Scientist: The target is a DUF4878 domain-containing protein from an unclassified Campylobacter: MKKLLSFATLAIMFVACGSDTPDVVVKKCYNAFFEGDAKQFAKCFYFQSEDERREYTKRLTEDLSYIKTKIVEKGGIKSIETNILDISESKAKVSSVITHNNGRTENHKMNLTKINNTWYMDEKF

The starting nanobody, numbered sequentially along its chain, is: QVQLVESGGGLVQAGGSLRLSCAASGSIFSGFFMGWYRQAPGKQRELVAAIALIEATSYADSVKGRFTLSRDNAKNTVYLQMNSLKPEDTAVYYCNVMFKRIYWGQGTQVTVSS

Folding the sequences together gives this model.
């Protein structure tokens, strides 16, 4: 007796096994920050529980909204370029160049750790 | 762990200036928010100035035009330049850094005499 659901379930599981690379994660996290999206930004970090993530999101909501206002006043962001500097099974380092529309640039580096096949920004420096 | 060391506090006459520094330890310092808070005796801790990535700054209304916040990512340091100081600016000034968690410095005393 063949279950049609079993094949669809396996296909869905196989497709869902991939995750963003560390440089893509960092770019998405900067975008969430600059767009003032506290919910998406909170997903950039590992939390032991969803209650912790929700508390973090609540704490950030007004701050990110205000920061977005300041970014718009400065003319906004032109581009975010990210590159993997170093990567292993569970650790990565990513460089970022953030270019403002006013022509200024900022250079940053970010450590990441892989937990349950997902890359997160590492709060340890 | 991130550790924050504040310096630059002290006693100054009204109208004077002070520059506070907050140095963060660690190999990568790109805290999404860095800021200064102050607490006067019997008062709650209040935000003075905050800076985010790309030099997005905010200031409490009471300090706008007098205080300037800046950061030096190469030195993992944030600075608060305080000009035209008033006696009501007297407080312990705390720096913080927020990445995922909030990290606080020990505080530095600022006293402004009349």
């Amino acid at each position: 007796m063949k279950k049609l659901l079993s094949f669809a379930t396996l296909a869905i599981m196989f497709v869902a096994c991939g995750s963003d690379t560390p440089d893509v994660v960092v770019k998405k996290c900067y975008n969430a920050f600059f767009e003032g999206d506290a919910k998406q930004f909170a997903k950039c970090f590992y939390f032991q529980s969803e209650d912790e993530r929700r508390e973090y999101t609540k704490r950030l909501t007004e701050d990110l909204s205000y920061i977005k206002t300041k970014i718009v006043e400065k003319g906004g962001i032109k581009s975010i370029e990210t590159n993997i500097l170093d990567i292993s099974e569970s650790k990565a380092k990513v460089s970022s160049v953030i270019t403002h529309n006013n022509g200024r640039t900022e250079n940053h580096k970010m450590n990441l750790t892989k937990i349950n096949n997902t890359w997160y920004m590492d709060e340890k420096f | 762990q991130v550790q924050l060391v504040e310096s630059g506090g002290g006693l100054v006459q009204a109208g004077g200036s002070l520059r506070l520094s907050c140095a963060a330890s660690g190999s990568i310092f790109s805290g999404f928010f860095m800021g200064w808070y102050r607490q006067a005796p019997g008062k709650q801790r209040e935000l003075v100035a905050a800076i985010a990535l790309i030099e997005a700054t905010s200031y409490a209304d009471s300090v706008k035009g007098r205080f300037t916040l800046s950061r030096d990512n190469a030195k993992n340091t944030v600075y608060l330049q305080m000009n035209s100081l008033k006696p009501e600016d007297t407080a312990v000034y705390y720096c913080n850094v927020m990445f995922k968690r909030i990290y606080w410095g020990q505080g530095t005393q600022v006293t402004v005499s009349s």

Colleague: All structures and effects on binding here are computed, and none has been tested experimentally.

Scientist: What happens in a trial of p.Leu53Tyr, p.Ala56Pro and p.Ser58Asn in the binder's CDR2, with p.Tyr103Lys in CDR3?

Colleague: Predicted affinity is about the same, so the starting design stays. The binder repositions, and Tyr53 trades leucine's contacts with target Tyr30 and His108 for Ile67, Ile71, His100 and a hydrogen bond to Glu106. Binder Pro56 loses target Ile67, while Asn58 and Lys103 find no lasting partner. Gains and losses may cancel.

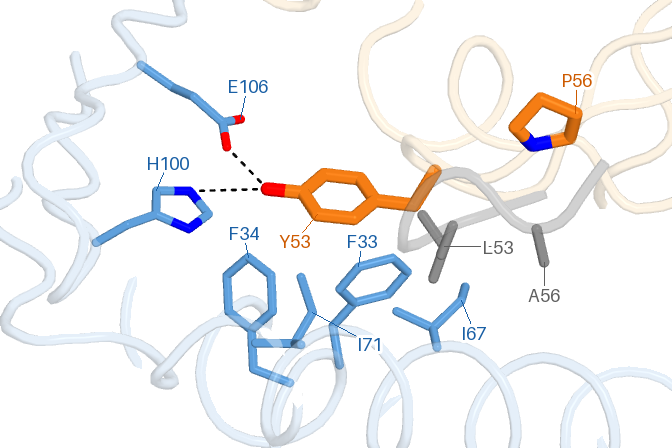
The swaps p.Leu53Tyr and p.Ala56Pro near target Phe33, Phe34, Ile67 and Glu106, with the old binder overlaid on the new pose, old side chains gray, new ones orange and target residues blue. Only one of the repeated predictions is pictured each time, with dashes for its possible hydrogen bonds; the discussion ignores those that don't recur across predictions.

Scientist: And p.Ser27Val in CDR1?

Colleague: It leaves predicted affinity essentially unchanged and is not kept. Serine only grazes target Asn111 and Phe125, and valine only grazes Glu123, suggesting a peripheral position.

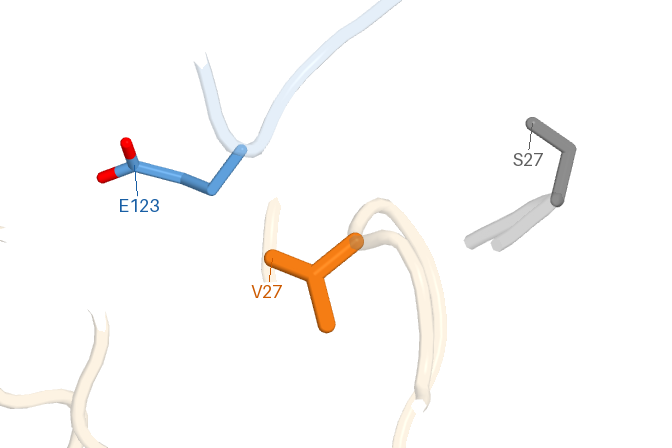
The swap p.Ser27Val near target Glu123, with the old binder overlaid on the new pose.

Scientist: What about shortening a CDR2 acid with p.Glu55Asp?

Colleague: Predicted affinity holds about level, so glutamate stays. Both acids form a salt bridge with target Arg104. With aspartate, the backbone hydrogen bond goes to target Lys74 instead of Glu106, whose like charge now lies close by.

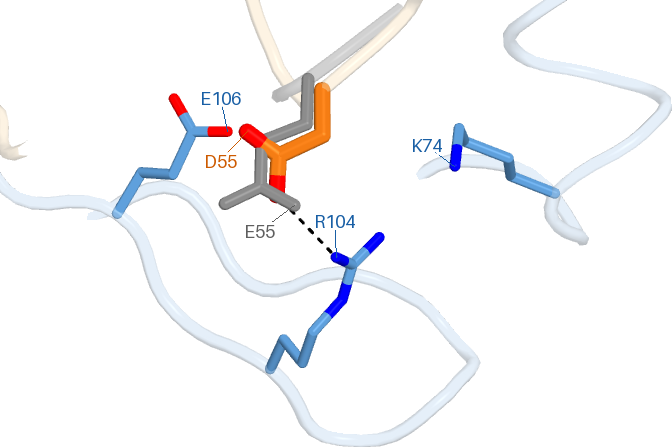
The swap p.Glu55Asp with target Lys74, Arg104 and Glu106.

Scientist: How does p.Phe32Met in CDR1 fare with p.Lys100Arg in CDR3?

Colleague: Predicted affinity falls, and both are dropped. Binder Phe32 nestles among target Tyr30, Phe33, Phe41, Met110 and Met121, while methionine reaches only the phenylalanines. Binder Arg100 still meets target Phe45 and Phe47 and gains a salt bridge to Glu123, but loses lysine's hydrogen bond to the Tyr46 backbone. Either swap could be responsible.

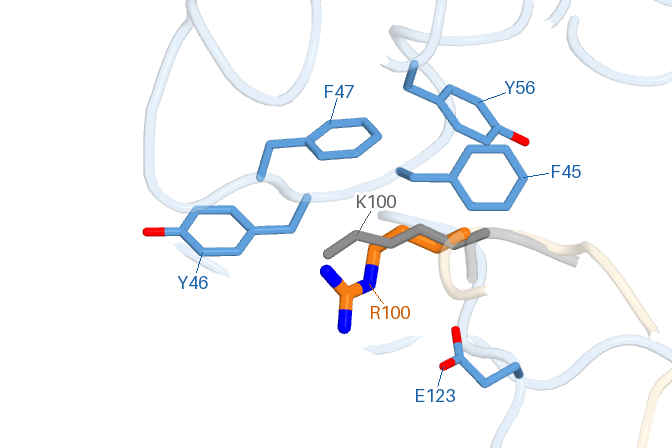
The swap p.Lys100Arg with target Phe45, Tyr46, Phe47, Tyr56 and Glu123.

Scientist: What do p.Leu53Ile and p.Ala56Ile do in CDR2?

Colleague: Predicted affinity rises, making this the best design so far. Binder Ile53 retains target Tyr30, Phe33 and His108, though not Phe34. Binder Ile56 keeps alanine's contact with target Ile67 and extends to Lys70. Covering more of that helix may help, but the swaps' contributions can't be separated.

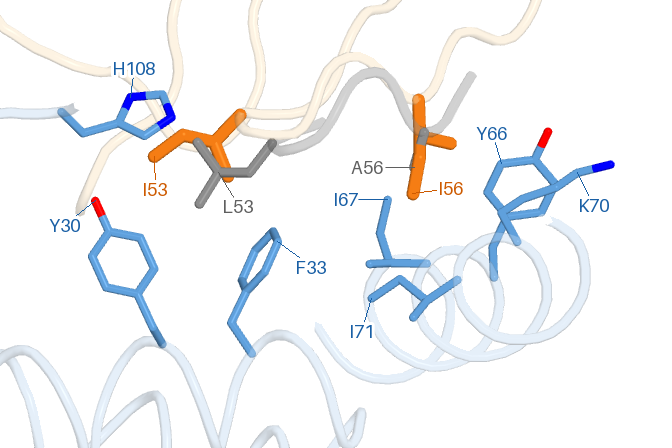
The swaps p.Leu53Ile and p.Ala56Ile with target Tyr30, Phe33, Ile67, Lys70 and His108.

Scientist: On that design, what about p.Ser30Asn and p.Phe33Gly in CDR1, plus p.Phe99Gln and p.Arg101Asp in CDR3?

Colleague: Predicted affinity is far lower, and none is kept. The model cannot place this binder reliably, so only the old contacts are informative. Binder Ser30 hydrogen-bonds to target His108, binder Phe33 lies against target Phe33, Asp63, Leu64 and Ile67, and binder Phe99 meets target Phe45, Met110 and Met121. Removing those rings could be costly, as could putting an acid where binder Arg101 pairs with target Glu123.

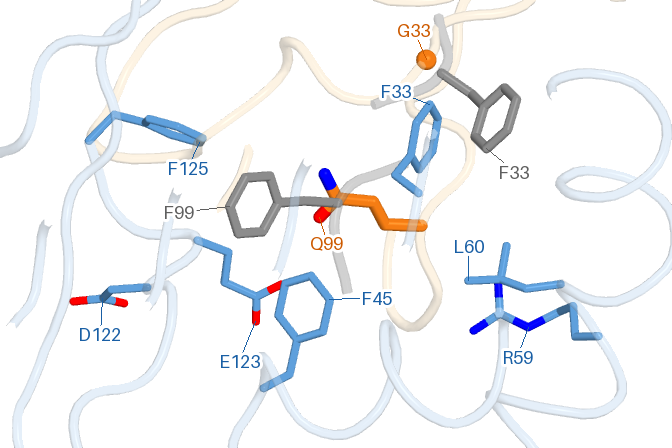
The swaps p.Phe99Gln and p.Phe33Gly, laid onto the earlier design's pose, with target Phe33, Phe45, Leu60 and Glu123.

Scientist: What if a CDR2 side chain is removed with p.Ile54Gly?

Colleague: Predicted affinity rises sharply, and this becomes the best design so far. Isoleucine touches target Phe34, Ile71 and Glu106, whereas glycine makes backbone hydrogen bonds to Lys74 and Glu106. Binder Glu55 gains target His100 and its own backbone bond to Glu106, and binder Ile53 exchanges target Phe33 for Phe34. Glycine's small size and flexibility probably let the loop settle against the target.

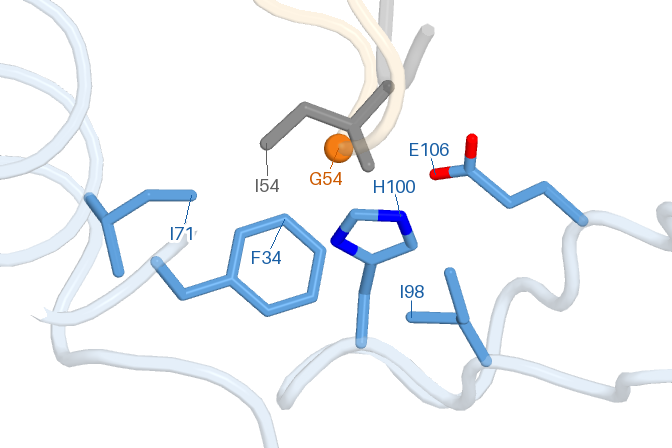
The swap p.Ile54Gly with target Phe34, Ile71, Ile98, His100 and Glu106.

Scientist: Next, what about p.Ile28Leu and p.Phe33Val in CDR1, p.Ile53Asn in CDR2 and p.Tyr103Phe in CDR3?

Colleague: The set is discarded because predicted affinity falls steeply, and no dependable placement emerges. Beforehand, binder Ile28 touches target Lys109, and binder Tyr103 hydrogen-bonds to target Glu123, which phenylalanine's side chain cannot do. Valine offers less surface to the target helix around Ile67, and polar asparagine may suit target Tyr30 and Phe34 poorly. No single cause is isolated.

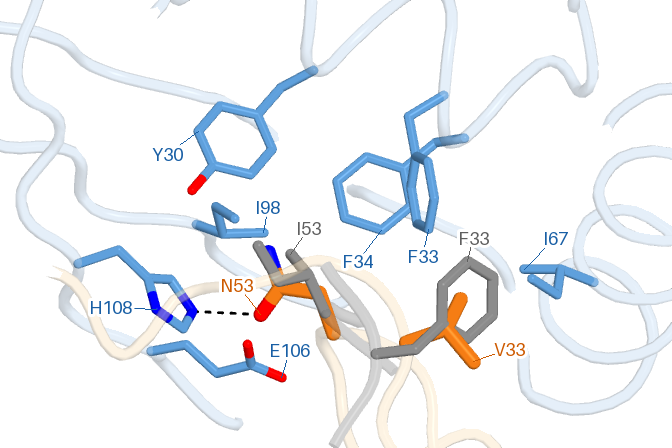
The swaps p.Ile53Asn and p.Phe33Val with target Tyr30, Phe33, Phe34, Ile67 and His108.

Scientist: And p.Thr57Ile in CDR2?

Colleague: There is no real change in predicted affinity, so threonine remains. Either side chain merely brushes target Tyr66, so the added hydrophobic surface probably has little to cover.

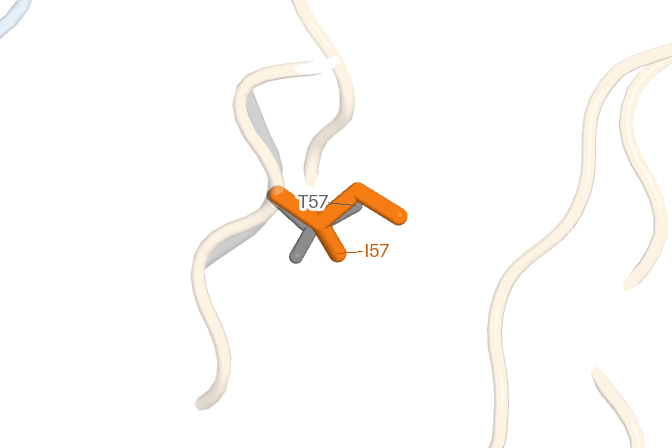
The swap p.Thr57Ile, with no target residue near enough to draw.

Scientist: What comes of p.Ser30Lys and p.Phe32Tyr in CDR1, with p.Ile53Arg and p.Ser58Asn in CDR2?

Colleague: Predicted affinity is much lower, so none carries forward. With the binding geometry uncertain, explanations are tentative. Tyrosine would bring a hydroxyl into the hydrophobic pocket around target Phe41 and Met110, and arginine a charge beside target Tyr30 and Phe34. Binder Ser30's side-chain hydrogen bond to target His108 is also at risk, while binder Ser58 has just a glancing contact with target Tyr66 to lose.

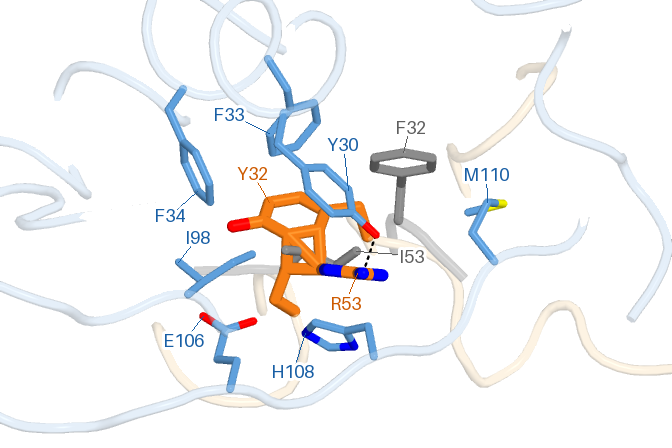
The swaps p.Phe32Tyr and p.Ile53Arg with target Tyr30, Phe33, Phe34, His108 and Met110.

Scientist: How about p.Ser30Asn in CDR1, p.Ala52Leu and p.Ser58Ile in CDR2, and p.Phe99Lys in CDR3?

Colleague: Predicted affinity is higher, and all four enter the best design so far. The binder settles differently. Its Leu52 adds target Ile67 and Ile71 to alanine's contact with Phe33, and its Ile58 rests against target Ile67 and Lys70, plausibly covering that helix better. Binder Lys99 gives up phenylalanine's contacts with target Phe45 and Met121, but keeps Met110, reaches Phe125 and hydrogen-bonds to the backbone of Asp122 and Lys124.

Binder Asn30 loses serine's bonds to target His108 and Lys109, while binder Gly54 now bonds to target His100 and His108. The gain belongs to the combination.

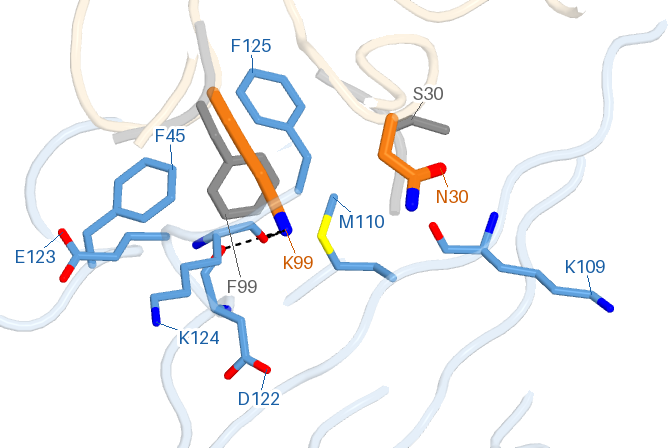
The swaps p.Phe99Lys and p.Ser30Asn with target Lys109, Met110, Asp122, Lys124 and Phe125.

Scientist: From there, what do p.Phe32Ile in CDR1 and p.Ile53Leu in CDR2 give?

Colleague: A large fall in predicted affinity, so both are rejected. Binder Ile32 keeps target Phe33 and Phe41 but loses Tyr30, Met110 and Met121, as methionine did. Binder Leu53 trades target Phe33 for Ile98, and binder Gly54 loses its bonds to both target histidines. An underfilled pocket and a disturbed CDR2 could each contribute.

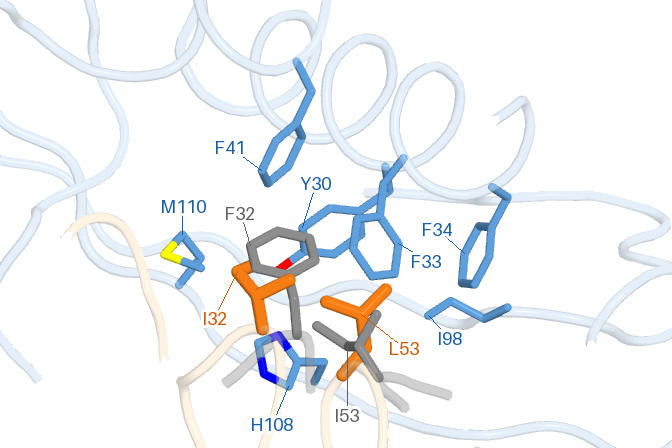
The swaps p.Phe32Ile and p.Ile53Leu with target Tyr30, Phe33, Phe41, Ile98 and Met110.

Scientist: What does p.Leu52Ile do alone in CDR2?

Colleague: Predicted affinity falls, so leucine stays. Isoleucine holds target Phe33 and Ile71 but misses Ile67, and binder Ile56 loses target Phe34. The two side chains are equal in size, so the position of the branch seems to matter.

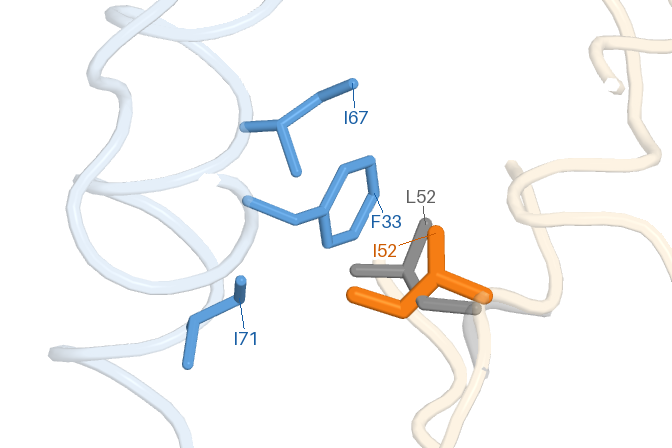
The swap p.Leu52Ile with target Phe33, Ile67 and Ile71.

Scientist: And p.Ser27Gln in CDR1 with p.Leu52Pro in CDR2?

Colleague: This trial's predicted affinity is far lower, and neither swap is kept. Binder Gln27 has no stable partner, though serine only skims target Phe125. Binder Pro52 retains target Phe33 and Ile67 but loses Ile71, and binder Gly54 loses its bond to target His108. Proline may distort the loop, although its effect isn't isolated.

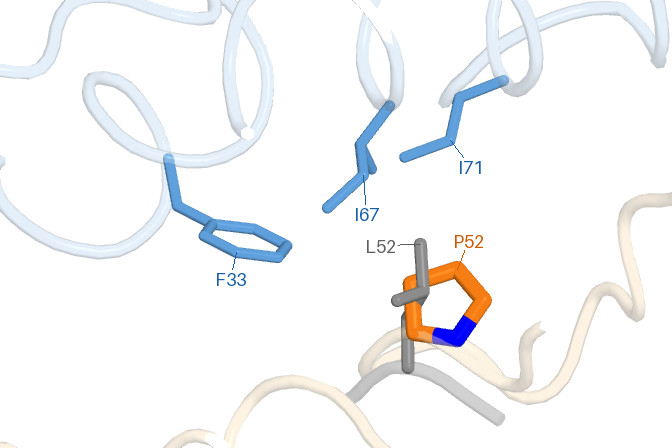
The swap p.Leu52Pro with target Phe33, Ile67 and Ile71.

Scientist: What about p.Phe33Leu in CDR1, p.Gly54Ser and p.Ile58Leu in CDR2, and p.Arg101Lys in CDR3?

Colleague: Predicted affinity falls a long way, and the best design so far stands. Binder residues 33, 58 and 101 keep the same partners, so their contacts explain little. Binder Ser54 adds contacts with target Phe34 and Ile98 and retains the backbone bond to His100, but loses the one to His108. Binder Ile53 picks up that bond while losing target Phe33. Even a small side chain at 54 may crowd the loop, though the other swaps could contribute.

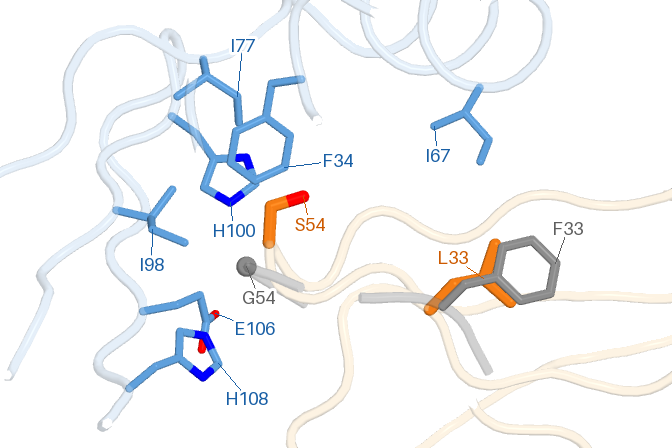
The swaps p.Gly54Ser and p.Phe33Leu with target Phe34, Ile67, Ile98, His100 and His108.

Scientist: How do p.Asn30Trp in CDR1 and p.Met98Thr in CDR3 turn out?

Colleague: Predicted affinity is lower, so neither stays. Binder Trp30, like asparagine, only skirts the target near Phe125. Binder Thr98 keeps target Leu60 but loses methionine's contact with Phe41, and binder Lys99 loses target Met110. Threonine's shorter reach is one plausible cause.

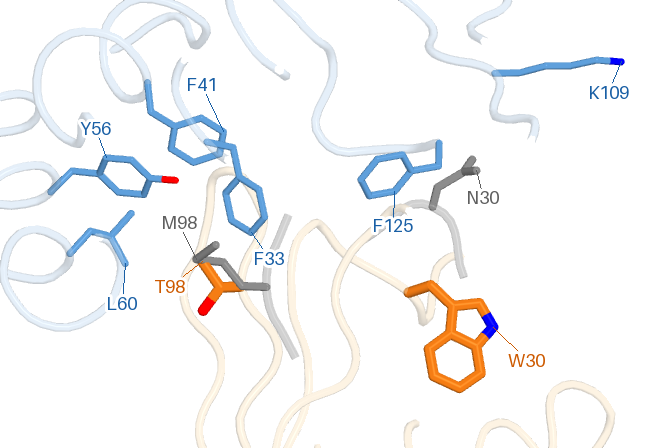
The swaps p.Met98Thr and p.Asn30Trp with target Phe41, Leu60, Lys109 and Phe125.

Scientist: Which design is best overall?

Colleague: The one carrying p.Ser30Asn, p.Ala52Leu, p.Leu53Ile, p.Ile54Gly, p.Ala56Ile, p.Ser58Ile and p.Phe99Lys. Its predicted affinity is far higher than the starting design's, and its interface is confidently modelled.

Its sequence is: QVQLVESGGGLVQAGGSLRLSCAASGSIFNGFFMGWYRQAPGKQRELVAAILIGEITIYADSVKGRFTLSRDNAKNTVYLQMNSLKPEDTAVYYCNVMKKRIYWGQGTQVTVSS

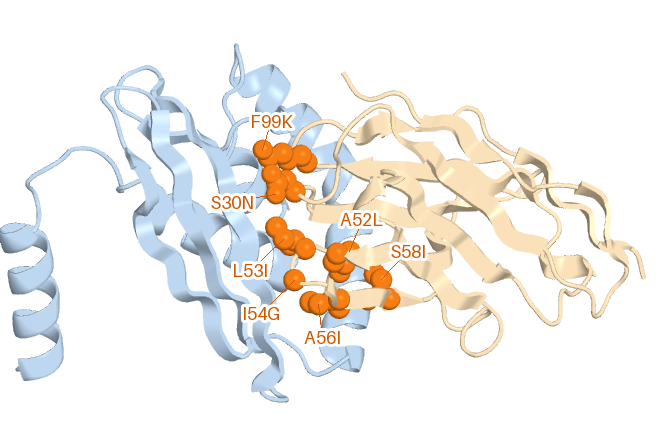
The whole final complex, with the target pale blue, the binder pale orange and side chains differing from the start as orange spheres.

Scientist: So what does this target want from a binder?

Colleague: The predictions favor hydrophobic side chains around a glycine in CDR2. Binder Leu52 and Ile58 cover the target helix bearing Ile67, Lys70 and Ile71, Ile53 meets target Tyr30, Phe33 and Phe34, and Ile56 reaches target Phe34 and Ile77. Binder Gly54 bonds through its backbone to target His100 and His108. The clearest single-swap evidence supports glycine over isoleucine at 54 and leucine over isoleucine at 52.

In CDR1, they favor Phe32 in the pocket around target Phe41, Met110 and Met121, and Phe33 against target Ile67. In CDR3, binder Met98 reaches target Phe41 and Leu60, while Lys99 and Lys100 combine nonpolar contacts with hydrogen bonds to the target's backbone, and Lys100 pairs with target Glu123.

They disfavor replacing either CDR1 phenylalanine, putting asparagine or arginine at binder position 53, or placing proline at 52, although those warnings come from combined swaps. Extra hydrophobic bulk at lightly engaged positions such as 27 and 57 brings no predicted benefit.